Fitting a helical minibinder to a DDE-1 domain

A protein surface that mixes greasy side chains with charged ones sets a binder two tasks at once. It has to cover the nonpolar groups, and it has to offer partners to any polar groups that it cuts off from water. That is the problem posed by this site on the DDE-1 domain of mouse Tigger transposable element-derived protein 4.

Target sequence: YHPKNVFNVKETGLLYRMLPTNTFAFKGETCSVGKLCKDRITLALGTNMDGSEKLPLLIIGKNRAPRCFKGIKSLPVYYEANRTAWMTAAIFEQWMQKLDEKFQAQKRRVVIFVDSCPAHPEVKNLKSIELAFFPSCLSSGFAAMNQGVIKSLKIKYRHCLIKKFLSSVESSKEFTFSLLDAVDTLHLCWRAVTPETIVKSY

Starting minibinder, 91 residues: GNKEIYEELVEEFVRKAKSHERRFKRLLRRIKSEEKVIAFALAFQQRTANIAEAFIEVKHKGLDNIPEESLEEIREHQKALEELLESVERQ

All the structures and binding changes here are computational predictions, and none has been checked by experiment. A script chooses the mutations, and each design is compared with the working design, meaning the best one so far.

The first design puts leucine in place of Ala52, a residue on the binder's second helix that rests against the target's Met18. For this binder, the mutation is predicted to hinder binding slightly. Leucine trades Met18 for target Leu15, Phe26 and Leu36, while binder Val10 and Phe55 both lose hold of target Val33. The extra bulk may disturb the neighboring fit, and alanine stays.

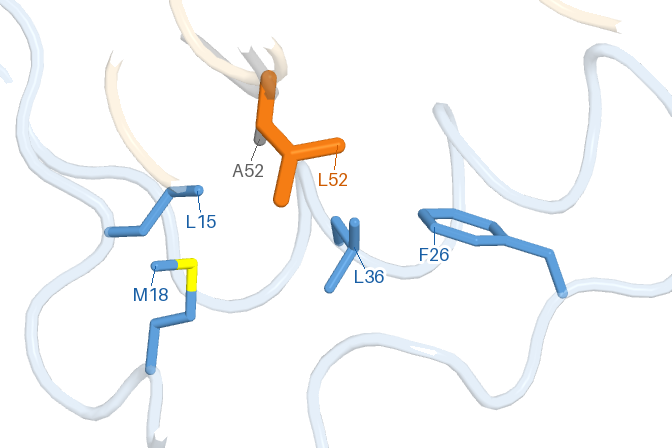
Leucine (orange) in place of binder Ala52 (gray), with target Leu15, Met18, Phe26 and Leu36 in blue. Each close-up shows one of several predicted models, with close polar atoms joined by dashes; the discussion ignores those that don't recur across predictions.

Next come arginine in place of Ile38, which touches target Lys163, and tryptophan in place of Phe44, which lies against target Pro20 and Phe24. Predicted affinity for the target worsens. Arginine meets target Leu166 instead, and tryptophan gains a hydrogen bond to Pro20's backbone but loses Phe24. A positive charge near a lysine could be costly, as could the larger ring, but the pair does not separate these effects. Both are dropped.

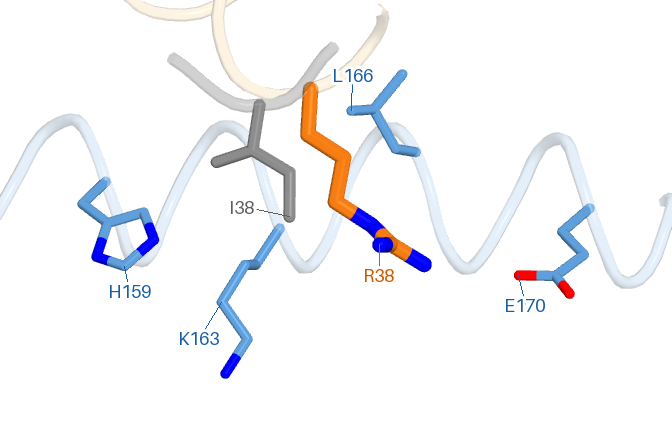
Arginine in place of binder Ile38, with target His159, Lys163, Leu166 and Glu170.

Serine in place of Lys59 shortens a side chain that only grazes target Val33 and Gly34. Grafting it onto the working design leaves the modelled grip unchanged. Serine still brushes Val33, so there seems to have been little to lose. Like every tie, this mutation is set aside.

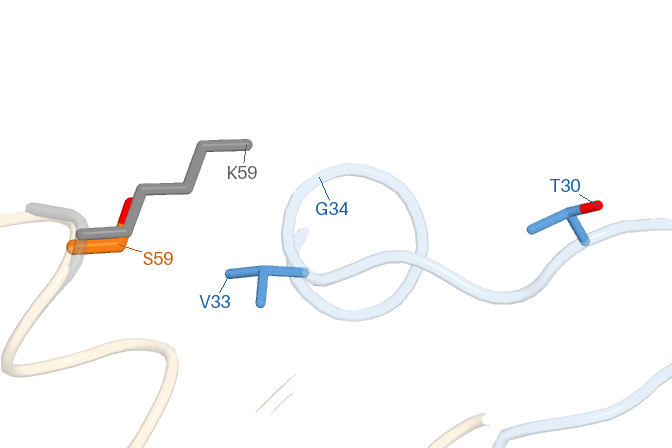
Serine in place of binder Lys59, with target Thr30, Val33 and Gly34.

Valine in place of Ile56 trims a carbon from a residue nestled among target Leu15, Leu36 and Cys37. Introducing it is expected to leave binding intact. Valine gives up Leu15 but keeps the other two, which apparently covers this greasy patch well enough.

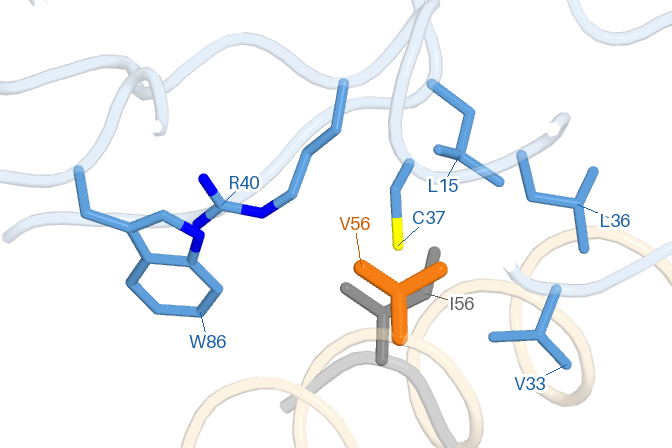
Valine in place of binder Ile56, with target Leu15, Val33, Leu36 and Cys37.

Methionine then goes in place of Thr48, a neighbor of the target's Phe24. The computed interaction keeps the strength of the working design. Methionine holds Phe24 and also reaches target Thr23, but binder Phe55 slips off target Val33, so gains and losses may cancel.

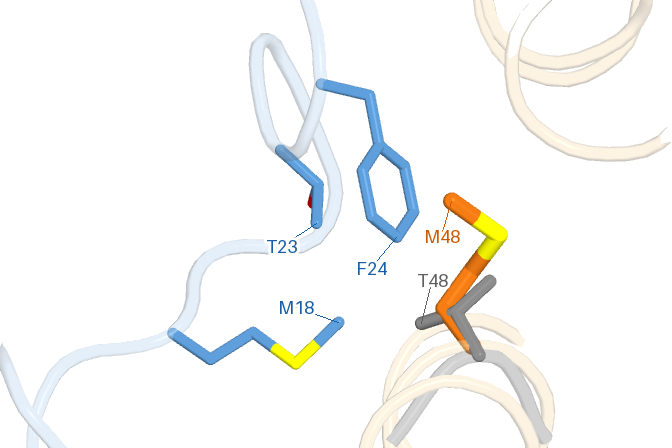
Methionine in place of binder Thr48, with target Met18, Thr23 and Phe24.

The next design has arginine in place of Val14 and asparagine in place of Gln45. Val14, on the first helix, has no lasting target contact. Gln45, on the second, hydrogen-bonds to the backbone of target Met18 and touches Pro20, Arg158 and Ile162. Together the mutations leave a stronger predicted binder, which becomes the working design.

Arg14 reaches the backbone of target Cys31. Asn45 keeps glutamine's contacts and adds hydrogen bonds to the target's Leu19 backbone and to Arg158, while binder Glu53 gains one to the backbone of target Leu15. The shorter amide may let the helix settle more snugly, though neither mutation can be credited alone.

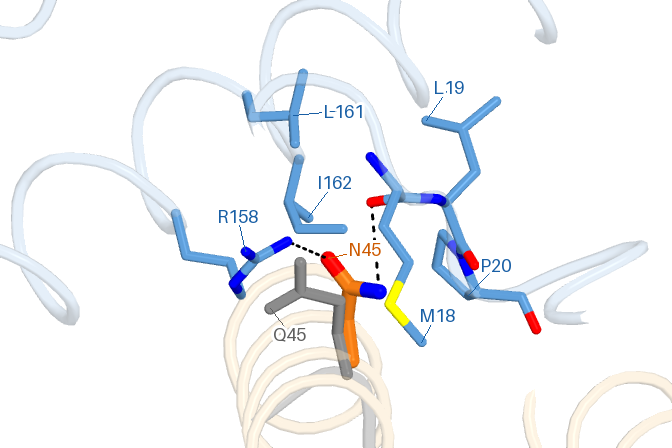
Asparagine in place of binder Gln45, with target Met18, Leu19, Pro20, Arg158 and Ile162.

One position along, asparagine goes in place of Gln46, which now leans on target Arg158. For this binder, the mutation is predicted to help binding, and it is carried forward. Asn46 and binder Asn50 both form hydrogen bonds to Arg158, while Asn45 releases its bonds to that arginine and to target Leu19. Amide oxygens are good acceptors for arginine, and this arrangement probably presents them better.

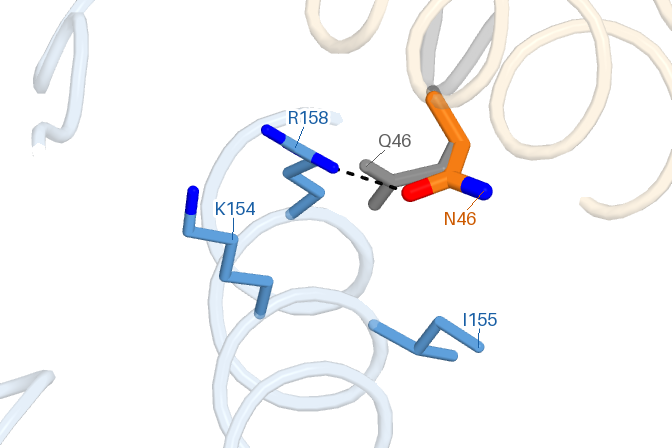
Asparagine in place of binder Gln46, with target Lys154, Ile155 and Arg158.

Isoleucine in place of Glu57 changes a residue that forms a salt bridge with target Arg40 and touches Trp86. Computed affinity for the target falls. Isoleucine cannot pair with the arginine and only skims Trp86, and binder Asn46 also loses target Arg158. The missing charge pair is a likely cause, and glutamate stays.

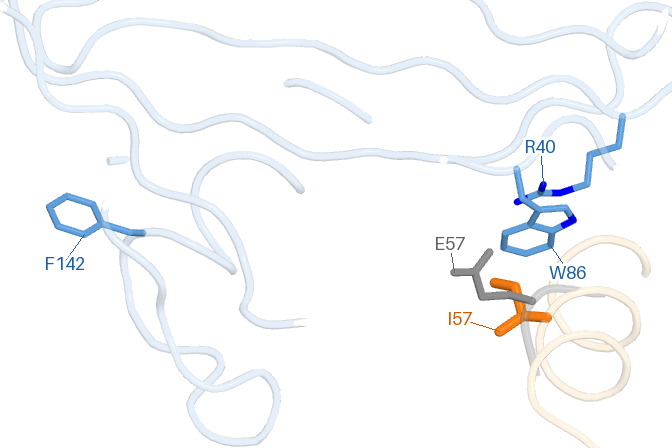
Isoleucine in place of binder Glu57, with target Arg40, Trp86 and Phe142.

Isoleucine is next tried in place of Ala54, which makes no consistent contact with the target. Grafting it onto the working design improves the predicted grip, so it is kept. Isoleucine has no regular partner either, but binder Val37, Ala41 and Ala49 now meet target Leu166, Ile162 and Arg158, respectively. The effect may be indirect, through how the helix sits, since the residue's own contacts do not explain it.

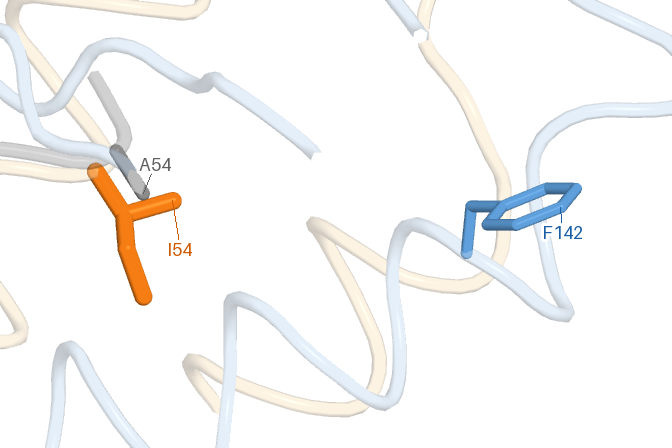
Isoleucine in place of binder Ala54, with target Phe142.

On the first helix, tyrosine in place of Phe13 adds a hydroxyl to a ring that now rests on target Phe26. Introducing it is predicted to preserve binding. Tyrosine moves to target Phe24 and Cys31 and hydrogen-bonds to the Thr23 backbone. That bond may only repay the cost of taking the hydroxyl out of water.

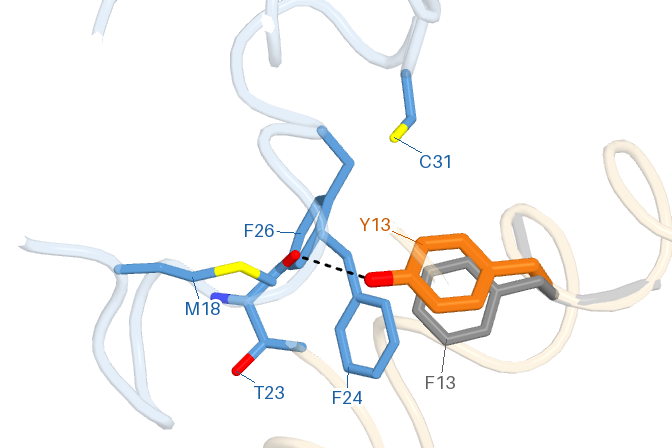
Tyrosine in place of binder Phe13, with target Thr23, Phe24, Phe26 and Cys31.

Methionine in place of Phe13 exchanges the ring on target Phe26 for a flexible chain. The modelled interaction is about as strong as the working design's. Methionine settles on target Phe24, suggesting that one nonpolar contact can stand in for another here.

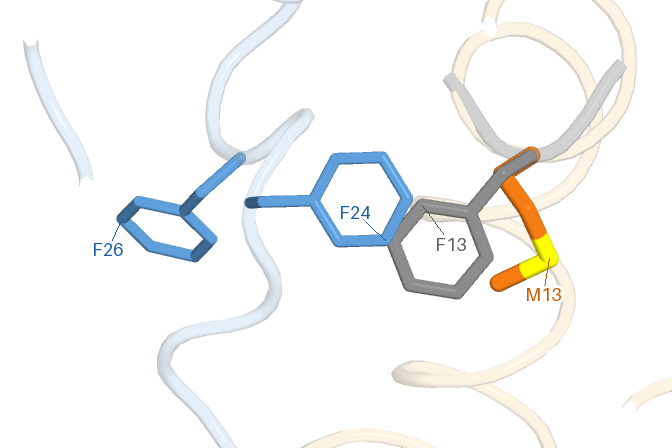
Methionine in place of binder Phe13, with target Phe24 and Phe26.

Glutamine in place of Asn50 lengthens a side chain that hydrogen-bonds to target Arg158. This leaves an equally good binder, by prediction. Gln50 falls out of contact and binder Asn46 loses its bond to the arginine, but binder Asn45 regains one. The neighboring amides seem able to cover for each other.

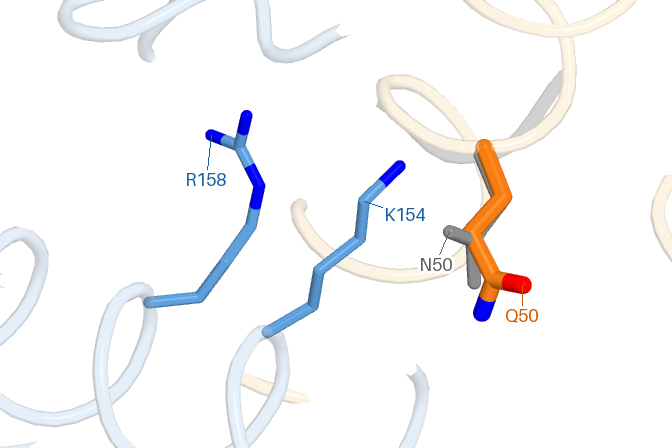
Glutamine in place of binder Asn50, with target Lys154 and Arg158.

Another design pairs methionine in place of Tyr6, which has no stable target contact, with isoleucine in place of His60, which sits against target Trp86. For this binder, the pair is predicted to hinder binding and is discarded. Isoleucine still touches Trp86, but binder Ile38, Ala41 and Asn45 lose target Leu166, Ile162 and Leu19, respectively. Histidine's flat ring may suit tryptophan better, or Tyr6 may support the binder's fold. Either mutation could be responsible.

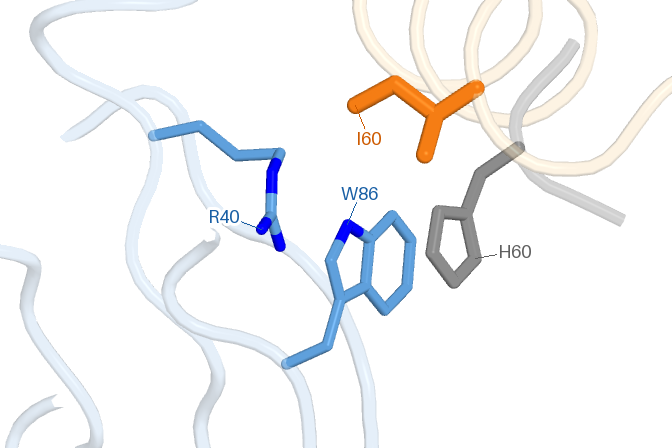
Isoleucine in place of binder His60, with target Arg40 and Trp86.

Lysine in place of Arg14 keeps the charge of a residue that by now only brushes target Phe26. Predicted affinity for the target is maintained. Lysine hydrogen-bonds to the Phe26 backbone and lies along target Phe26 and Lys27. Binder Lys18 also ends up near Lys27, and their repulsion might offset the gain.

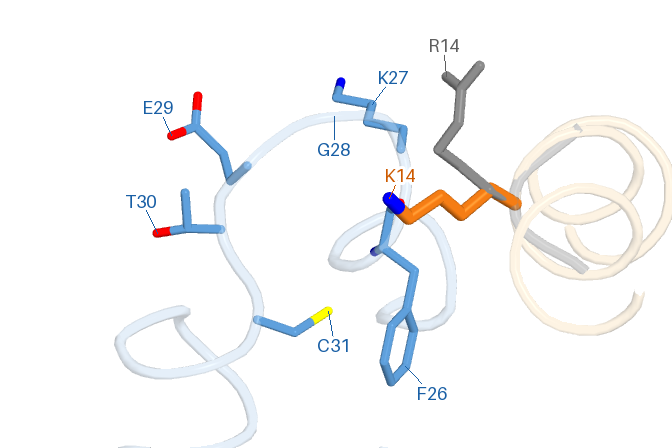
Lysine in place of binder Arg14, with target Phe26, Lys27 and Cys31.

Serine goes in place of Leu42, which lies across target Arg158 and His159. Grafting it on leaves the computed grip much as it was. Serine touches target His159 and Ile162, while binder Asn46 and Asn50 both lose their hydrogen bonds to Arg158. The contacts do not explain the tie, and it cautions against treating those bonds as essential.

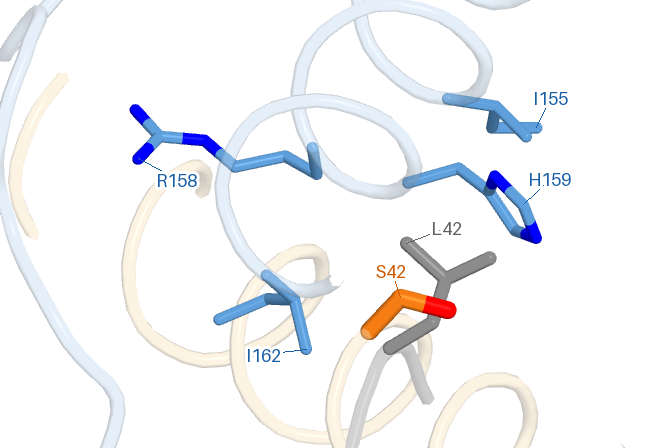
Serine in place of binder Leu42, with target Ile155, Arg158, His159 and Ile162.

Leucine in place of Asn45 removes an amide that bonds to the backbone of target Met18 and touches Leu19, Pro20 and Ile162. Introducing it is expected to leave binding intact. Leucine cannot make that bond, but it fits against all those residues and target Arg158. Nonpolar packing plausibly makes up the difference.

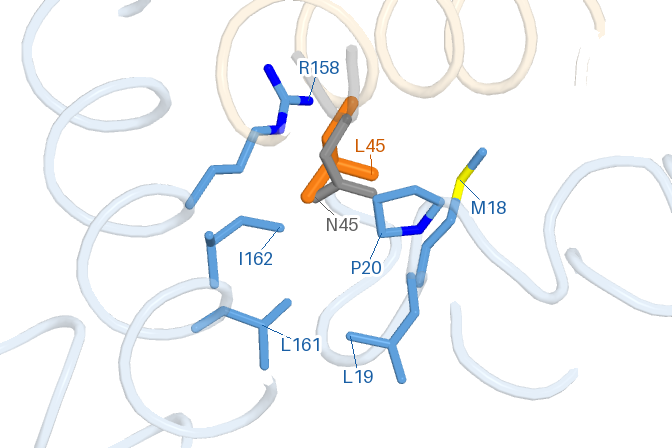
Leucine in place of binder Asn45, with target Met18, Leu19, Pro20, Arg158 and Ile162.

Isoleucine in place of Phe13 puts a branched side chain where the ring meets target Phe26. The predicted interaction keeps its strength. Isoleucine finds no lasting partner, while binder Lys18 and Glu21 pick up contacts with target Phe24 and Thr23, respectively. Position 13 appears to contribute little that cannot be replaced.

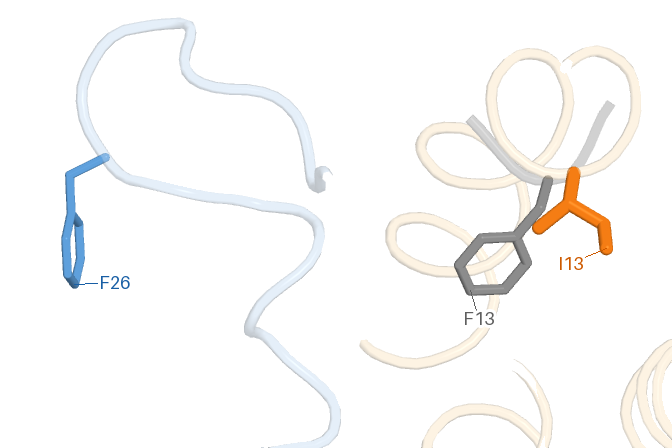
Isoleucine in place of binder Phe13, with target Phe26.

Histidine in place of Phe13 swaps the ring on target Phe26 for a smaller, more polar one. The result is predicted to be an equally good binder. Histidine touches target Cys31 instead, which again suggests a tolerant position.

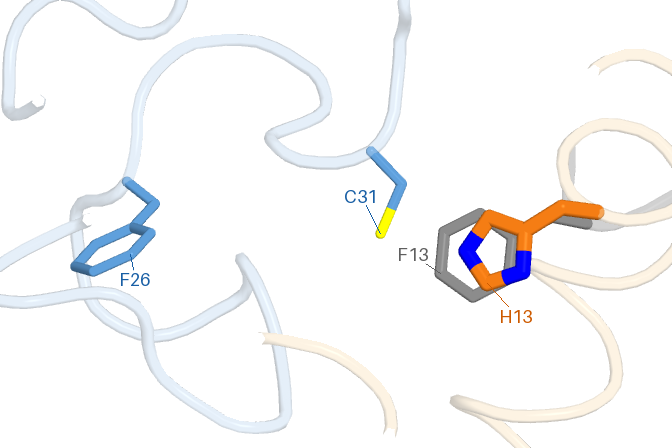
Histidine in place of binder Phe13, with target Phe26 and Cys31.

The best design overall carries arginine in place of Val14, asparagine in place of both Gln45 and Gln46, and isoleucine in place of Ala54. It is predicted to bind far better than the start, and its interface is modelled with confidence.

Final sequence: GNKEIYEELVEEFRRKAKSHERRFKRLLRRIKSEEKVIAFALAFNNRTANIAEIFIEVKHKGLDNIPEESLEEIREHQKALEELLESVERQ

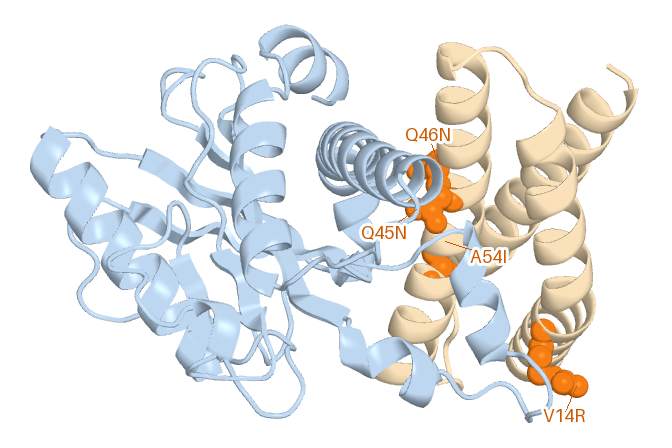
The whole final complex, with the target in pale blue, the binder in pale orange and the side chains that differ from the start as orange spheres.

The predictions favor a binder whose second helix carries most of the interface, with a polar middle between nonpolar flanks. In the middle, the short amides of binder Asn46 and Asn50 face target Arg158, and binder Glu53, never varied here, pairs with target Lys154 and Arg158. No single amide bond appears indispensable, and position 45 takes asparagine or leucine equally well. On one flank, binder Val37, Ile38, Ala41 and Phe44 cover the target's Pro20, Ile162 and Leu166. On the other, binder Phe55 and Ile56 cover target Leu15, Val33 and Cys37, with valine also serving at 56.

The models prefer isoleucine to alanine at binder position 54, despite its lack of direct contact, and accept arginine or lysine at 14. Positions 13, 42, 48 and 59 tolerate the replacements tried without gaining from them. The predictions argue against replacing the glutamate at 57, near target Arg40, with a nonpolar residue, and mildly against enlarging binder Ala52 to leucine. They also disfavor arginine at 38 with tryptophan at 44, and methionine at 6 with isoleucine at 60, each judged only as a pair.